# Designing a minibinder against a DUF3291 domain-containing protein

The target, a DUF3291 domain-containing protein from Alphaproteobacteria: MHHLAVYNFNNFRVRADEPVNQGFHDRNDLNFQAAETSEGFVARSGYEGEERPESWGPQVFPRFHIDNGDGWAPATLSLWRDLTALYAFTYSAIHIEAMRNARQWFDRHTWPPYVLWWVSEGHVPTWQDGCERLEHLHDHGSSSFAFDFKTPFDPDGHRTAFDRAAVPR

The starting minibinder, 79 residues long: GGPFIVYEFDAYVDILEVFAESPDDPGNMRKFAIPAKATPADLRRLYRQLRAAGFSKRDAAFIKAETIRVLKLLREGEN

The target site is rich in positive charge, from R100, R103, R108, K150, R164 and R169. Among these lie aromatic and aliphatic side chains, including Y87, Y91, I96, F149 and F162. The binder meets this surface with three strands, its second helix and several loops.

All structures and binding outcomes here come from computational prediction, not from experiment. Each step makes substitutions in the binder and is compared with the parent sequence, the best design up to that point.

## Step 1: A to G at position 11, V to E at 13, E to K at 21

What follows from trimming one loop residue, making another acidic and reversing a charge on strand 2? The variant ranks about the same, so the parent stays.

Binder G11 loses alanine's packing and backbone hydrogen bond with target R103, and K21 gives up the salt bridge to target R164. Binder E13 forms a salt bridge with target R108, which valine only grazed. The gain may offset the losses.

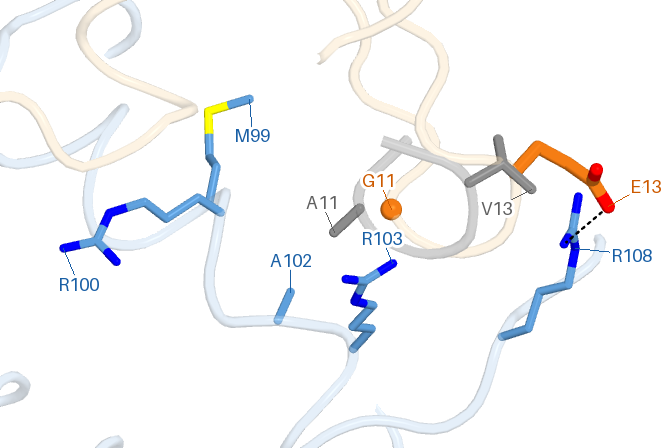
A to G at position 11 and V to E at 13 near target R103 and R108, with old side chains gray, new ones orange and target residues blue. Each close-up shows one of several predicted models, with close polar atoms joined by dashes; the description keeps to bonds found in a majority of the models.

## Step 2: G to S at position 2, V to E at 70, L to S at 73

How do polar residues fare on helix 2 and near the N-terminus? This design ranks far lower and is dropped.

In the parent, binder L73 rests against target A93 and I96, while binder V70 and G2 brush target I96 and R164, respectively. The variant has no reliable placement. Polar side chains probably suit the nonpolar patch poorly, though no substitution is tested alone.

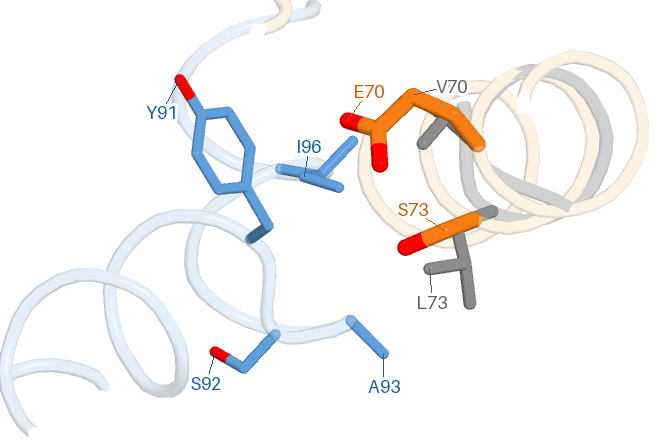
L to S at position 73 and V to E at 70, overlaid on the parent pose near target A93 and I96.

## Step 3: Y to P at position 7, Y to D at 12, R to Q at 69

What if two tyrosines and a helix 2 arginine are replaced? The result ranks far lower.

Binder Y7, on strand 1, makes a backbone hydrogen bond to target Y91, and loop residue Y12 nestles against target R103, D107 and R108. Proline may distort the strand, and aspartate cannot fill a ring's space. Removing binder R69 from beside the similarly charged target R169 does not rescue the combination, whose pose is uncertain.

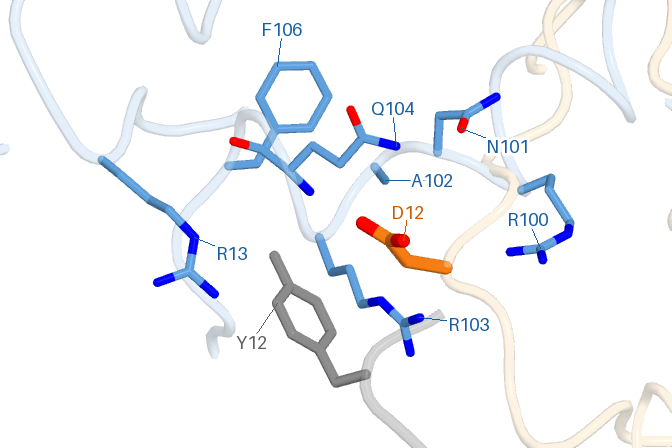
Y to D at position 12, overlaid on the parent pose near target R103 and F106.

## Step 4: P to D at position 3, F to V at 4, F to E at 19

How does the binder respond to changes in its opening loop and strand 2? It ranks far lower, with no dependable pose.

Binder F4 ordinarily lies against target Y87 and F162, and binder F19 against target K150; the proline only skims target R164. Losing both aromatic rings is a plausible cause.

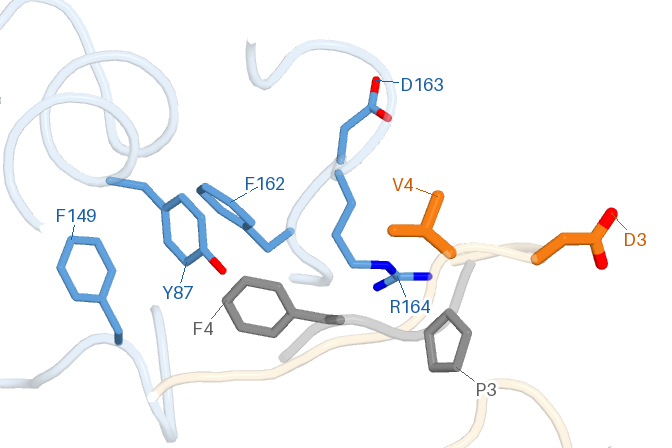
F to V at position 4 and P to D at 3, overlaid on the parent pose near target Y87, F162 and R164.

## Step 5: E to Q at position 21

Does neutralizing this strand 2 residue matter? The ranking hardly moves, and the parent is kept.

Glutamine loses the salt bridge to target R164 and finds no lasting partner. Binder F62 now leans on that arginine, while binder F4 and G27 lose contacts with target Y87 and R159, respectively. The salt bridge appears dispensable.

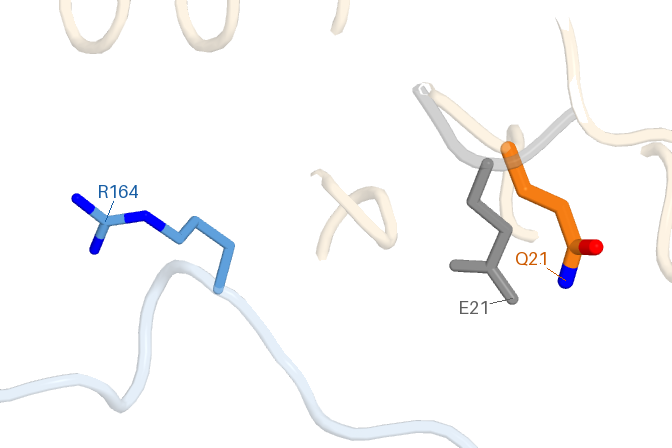
E to Q at position 21, with target R164.

## Step 6: G to E at position 2, E to D at 8, G to Y at 27

What comes of enlarging two loop glycines and shortening a strand 1 acid? The design ranks about level with the parent and is not adopted.

Binder D8 keeps the salt bridge to target K150, without glutamate's packing. Binder E2 pairs with target R169, and binder Y27 spreads over target R159, T160 and A161. Extra contacts need not improve predicted binding.

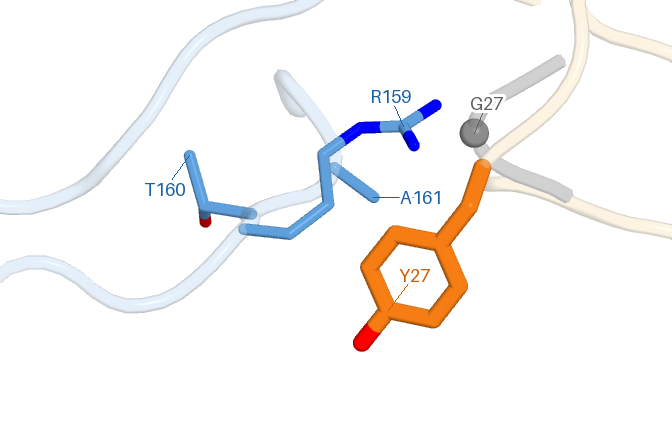
G to Y at position 27, with target R159, T160 and A161.

## Step 7: G to D at position 27

What does an acid do in this loop? It leaves the rank essentially unchanged, so glycine stays.

Binder D27 retains the backbone hydrogen bond to target R159 and adds packing, but no salt bridge. A contact made through the backbone may explain why glycine, tyrosine and aspartate all fit.

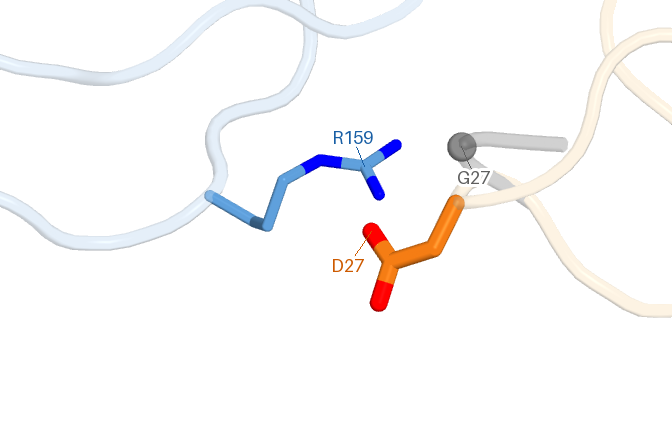
G to D at position 27, with target R159.

## Step 8: Y to F at position 7

Does this strand 1 tyrosine need its hydroxyl? Without it the design ranks about the same, and the parent stands.

Binder F7 preserves both the packing and the backbone hydrogen bond with target Y91, suggesting that the hydroxyl adds little.

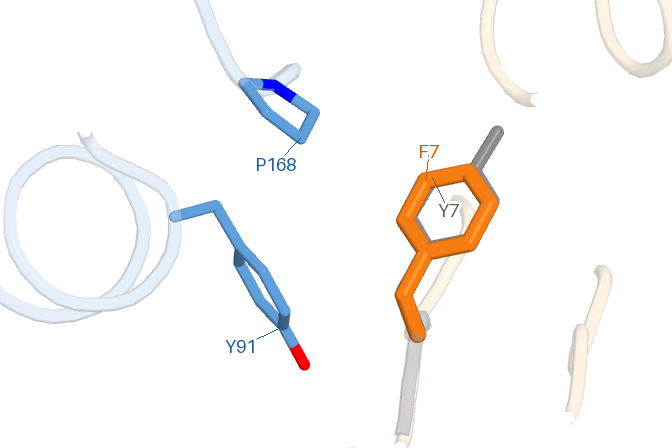
Y to F at position 7, with target Y91 and P168.

## Step 9: E to Q at position 8

What happens when this strand 1 acid becomes an amide? The variant ranks far lower and is discarded.

Binder E8 forms a salt bridge with target K150, although it also sits near the negative target D148. Glutamine keeps the size but removes the charge, and the binder can no longer be placed with confidence. Since aspartate is tolerated in step 6, negative charge seems to be what matters.

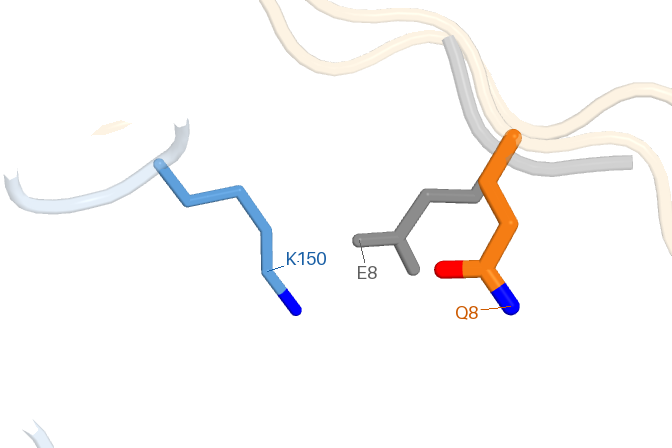
E to Q at position 8, overlaid on the parent pose beside target K150.

## Step 10: G to R at position 2, F to Y at 9, Y to D at 12

How do these changes in and around strand 1 fare? Together they rank lower.

In the parent, binder F9 touches target M99 and R100, and binder Y12 hydrogen bonds to the target backbone at F106, D107 and R108; the glycine makes little contact. The new pose is uncertain. Aspartate at 12 also appears in step 3, making it a suspect, but it is never isolated.

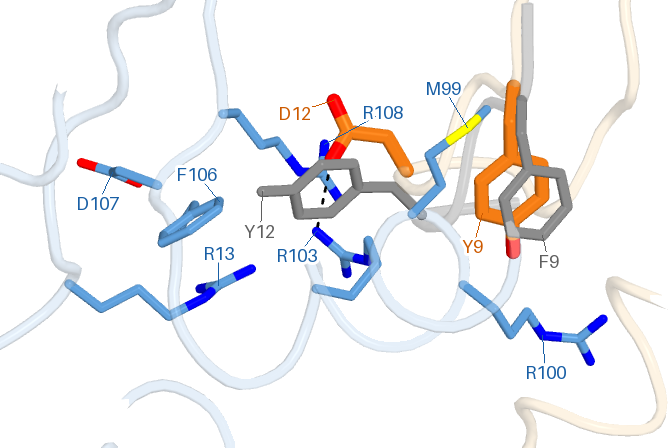
Y to D at position 12 and F to Y at 9, with target M99, R100, R103 and R108.

## Step 11: E to D at position 78

Does the length of this C-terminal loop acid matter? The two versions rank about equally, and glutamate is retained.

Binder D78 keeps the salt bridge to target R100 but loses the packing against it, so that packing seems to contribute little.

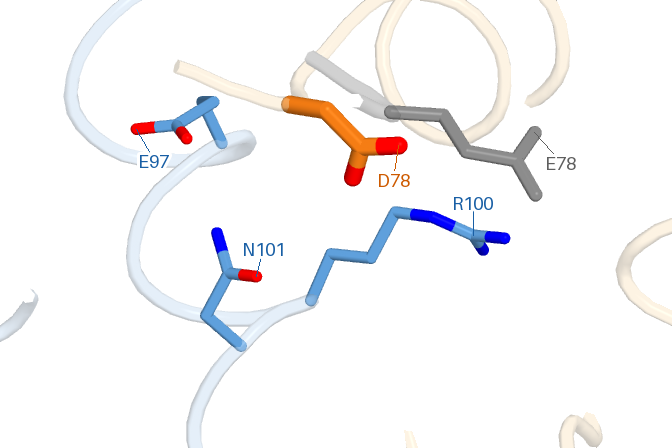
E to D at position 78, with target E97, R100 and N101.

## Step 12: D to E at position 10

And what about lengthening an acid on strand 1? That design ranks far lower.

Binder D10 forms a salt bridge with target R108, whereas the variant yields no trustworthy pose. The charge is unchanged, so the likely problem is geometry: an extra methylene may misplace the carboxylate or crowd its surroundings.

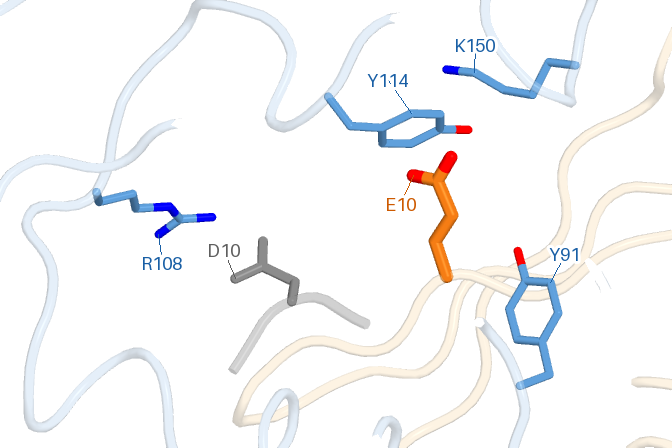
D to E at position 10, overlaid on the parent pose near target Y91, R108, Y114 and K150.

## Step 13: L to Y at position 74

What does an aromatic ring do here on helix 2? It makes no real difference to the rank, and leucine stays.

Binder Y74 still covers target I96 and adds packing and a backbone hydrogen bond with target R100. Meanwhile binder F9 shifts from that arginine to target I96. The contacts seem to be redistributed without net benefit.

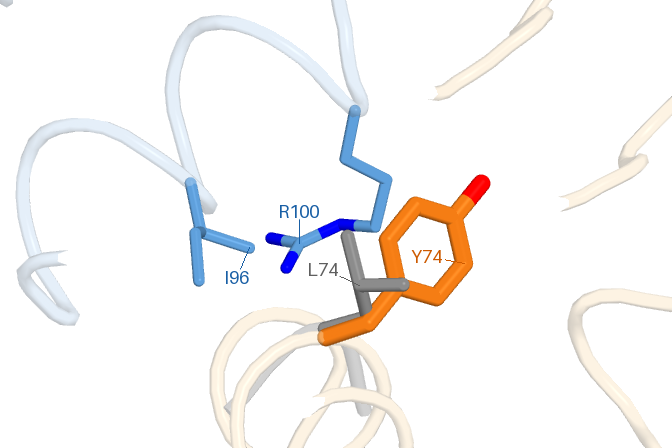
L to Y at position 74, with target I96 and R100.

## Step 14: F to E at position 19

How does this strand 2 substitution from step 4 behave alone? It ranks lower than the parent.

Binder F19 lies against target K150. An acid might seem a natural partner for lysine, yet the variant has no clear pose. The ring probably supports the lysine's hydrocarbon stem, leaving its charged tip to binder E8.

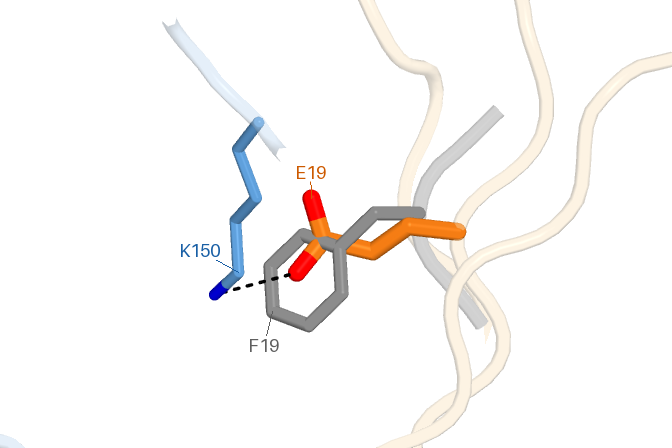
F to E at position 19, with target K150.

## Step 15: E to T at position 8, E to A at 66, R to A at 69

What if charges are removed from strand 1 and helix 2 together? The rank is far lower, and the placement is unreliable.

The substitutions remove binder E8 and E66, the salt bridge partners of target K150 and R169, along with a like charge near the latter. Given step 9, losing the acid at position 8 could be enough to explain the fall.

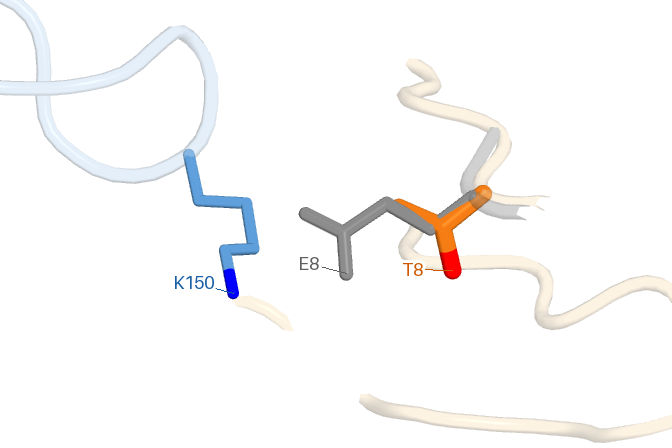
E to T at position 8, overlaid on the parent pose beside target K150.

## Step 16: Y to R at position 7, Y to F at 12, L to P at 74

How do simultaneous strand, loop and helix changes turn out? They rank far lower, leaving the starting design as the parent.

No convincing pose emerges. Binder R7 lacks the ring that met target Y91, binder F12 lacks a hydroxyl to bond with the target backbone, and proline may disrupt helix 2 where leucine met target I96. Any of these could contribute.

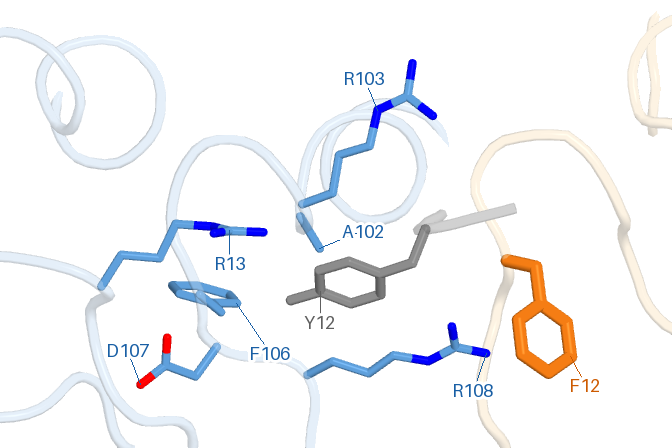
Y to F at position 12, overlaid on the parent pose near target R103, F106, D107 and R108.

## Step 17: K to D at position 37

What does reversing this loop charge do? The variant ranks higher and becomes the parent sequence.

Binder K37 sat near target R100, positive beside positive. Aspartate makes no persistent target contact, so relief of repulsion is the likely benefit. Elsewhere, binder V70 settles against target I96, and binder G77 gains a backbone hydrogen bond to target N101.

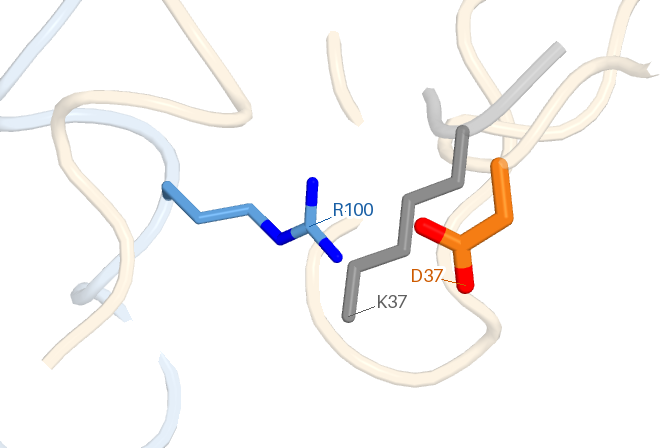
K to D at position 37, with target R100.

## Step 18: E to Q at position 21, A to S at 36, F to E at 62

With binder D37 in place, what follows from changing strand 2, the neighboring loop position and helix 2? The design ranks far higher, and all three substitutions are kept.

Binder E21 only grazes target A161 in this parent, whereas Q21 hydrogen bonds to the backbone of target F162. Binder S36 turns alanine's faint contact with target R100 into a hydrogen bond. Neither residue at position 62 touches the target steadily, so contacts do not explain its role. Binder G1 and G2 also gain backbone hydrogen bonds along target R164, V167 and R169. Glutamine alone made no difference in step 5, so the credit goes to the combination.

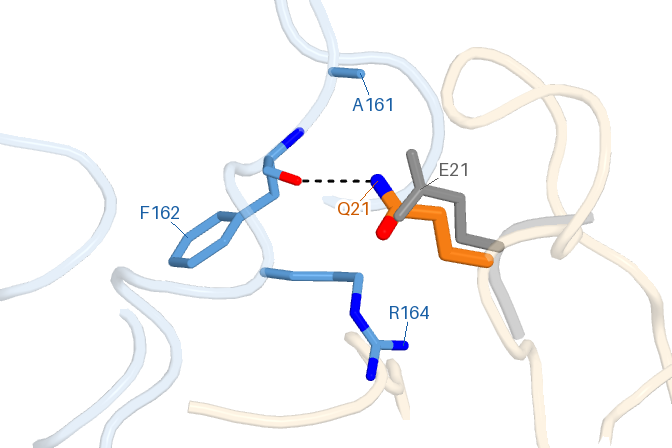
E to Q at position 21, with target A161, F162 and R164.

## The final design

The best design overall comes from step 18 and ranks far higher than the start, with a confidently predicted interface. It carries E to Q at position 21, A to S at 36, K to D at 37 and F to E at 62.

Its sequence: GGPFIVYEFDAYVDILEVFAQSPDDPGNMRKFAIPSDATPADLRRLYRQLRAAGFSKRDAAEIKAETIRVLKLLREGEN

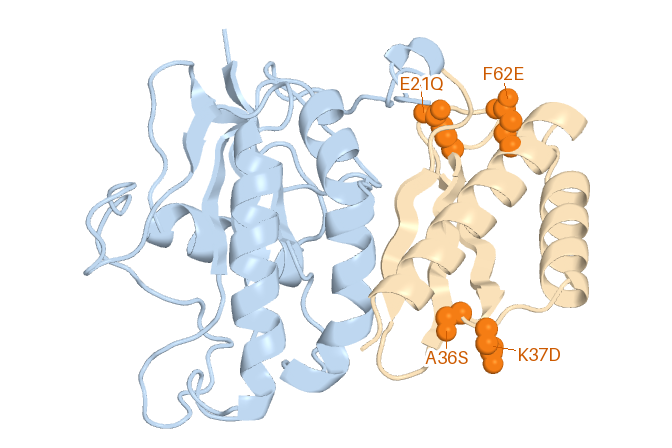
The final complex, with the target pale blue, the binder pale orange and side chains that differ from the start as orange spheres.

## What this target wants from a binder

The predictions favor well-placed acids on strand 1: a negative charge at binder position 8 for target K150, and aspartate at 10 for target R108. They also favor phenylalanine over an acid at binder position 19. Evidence from combined substitutions supports aromatic rings at binder positions 4, 7 and 12, and a nonpolar helix face at 70, 73 and 74 over target A93 and I96.

Around this core, the predictions favor aspartate over lysine at binder position 37 and, as a group, neutral hydrogen bonding residues at 21 and 36 with glutamate at 62. Binder positions 27 and 78 tolerate the alternatives tried.

The modelled outcomes argue against neutralizing binder E8, lengthening D10 or keeping a positive charge beside target R100, and probably against prolines in the contacting strand and helix. Although the site is positive, they give no support to trading the binder's nonpolar packing at the core for more acids.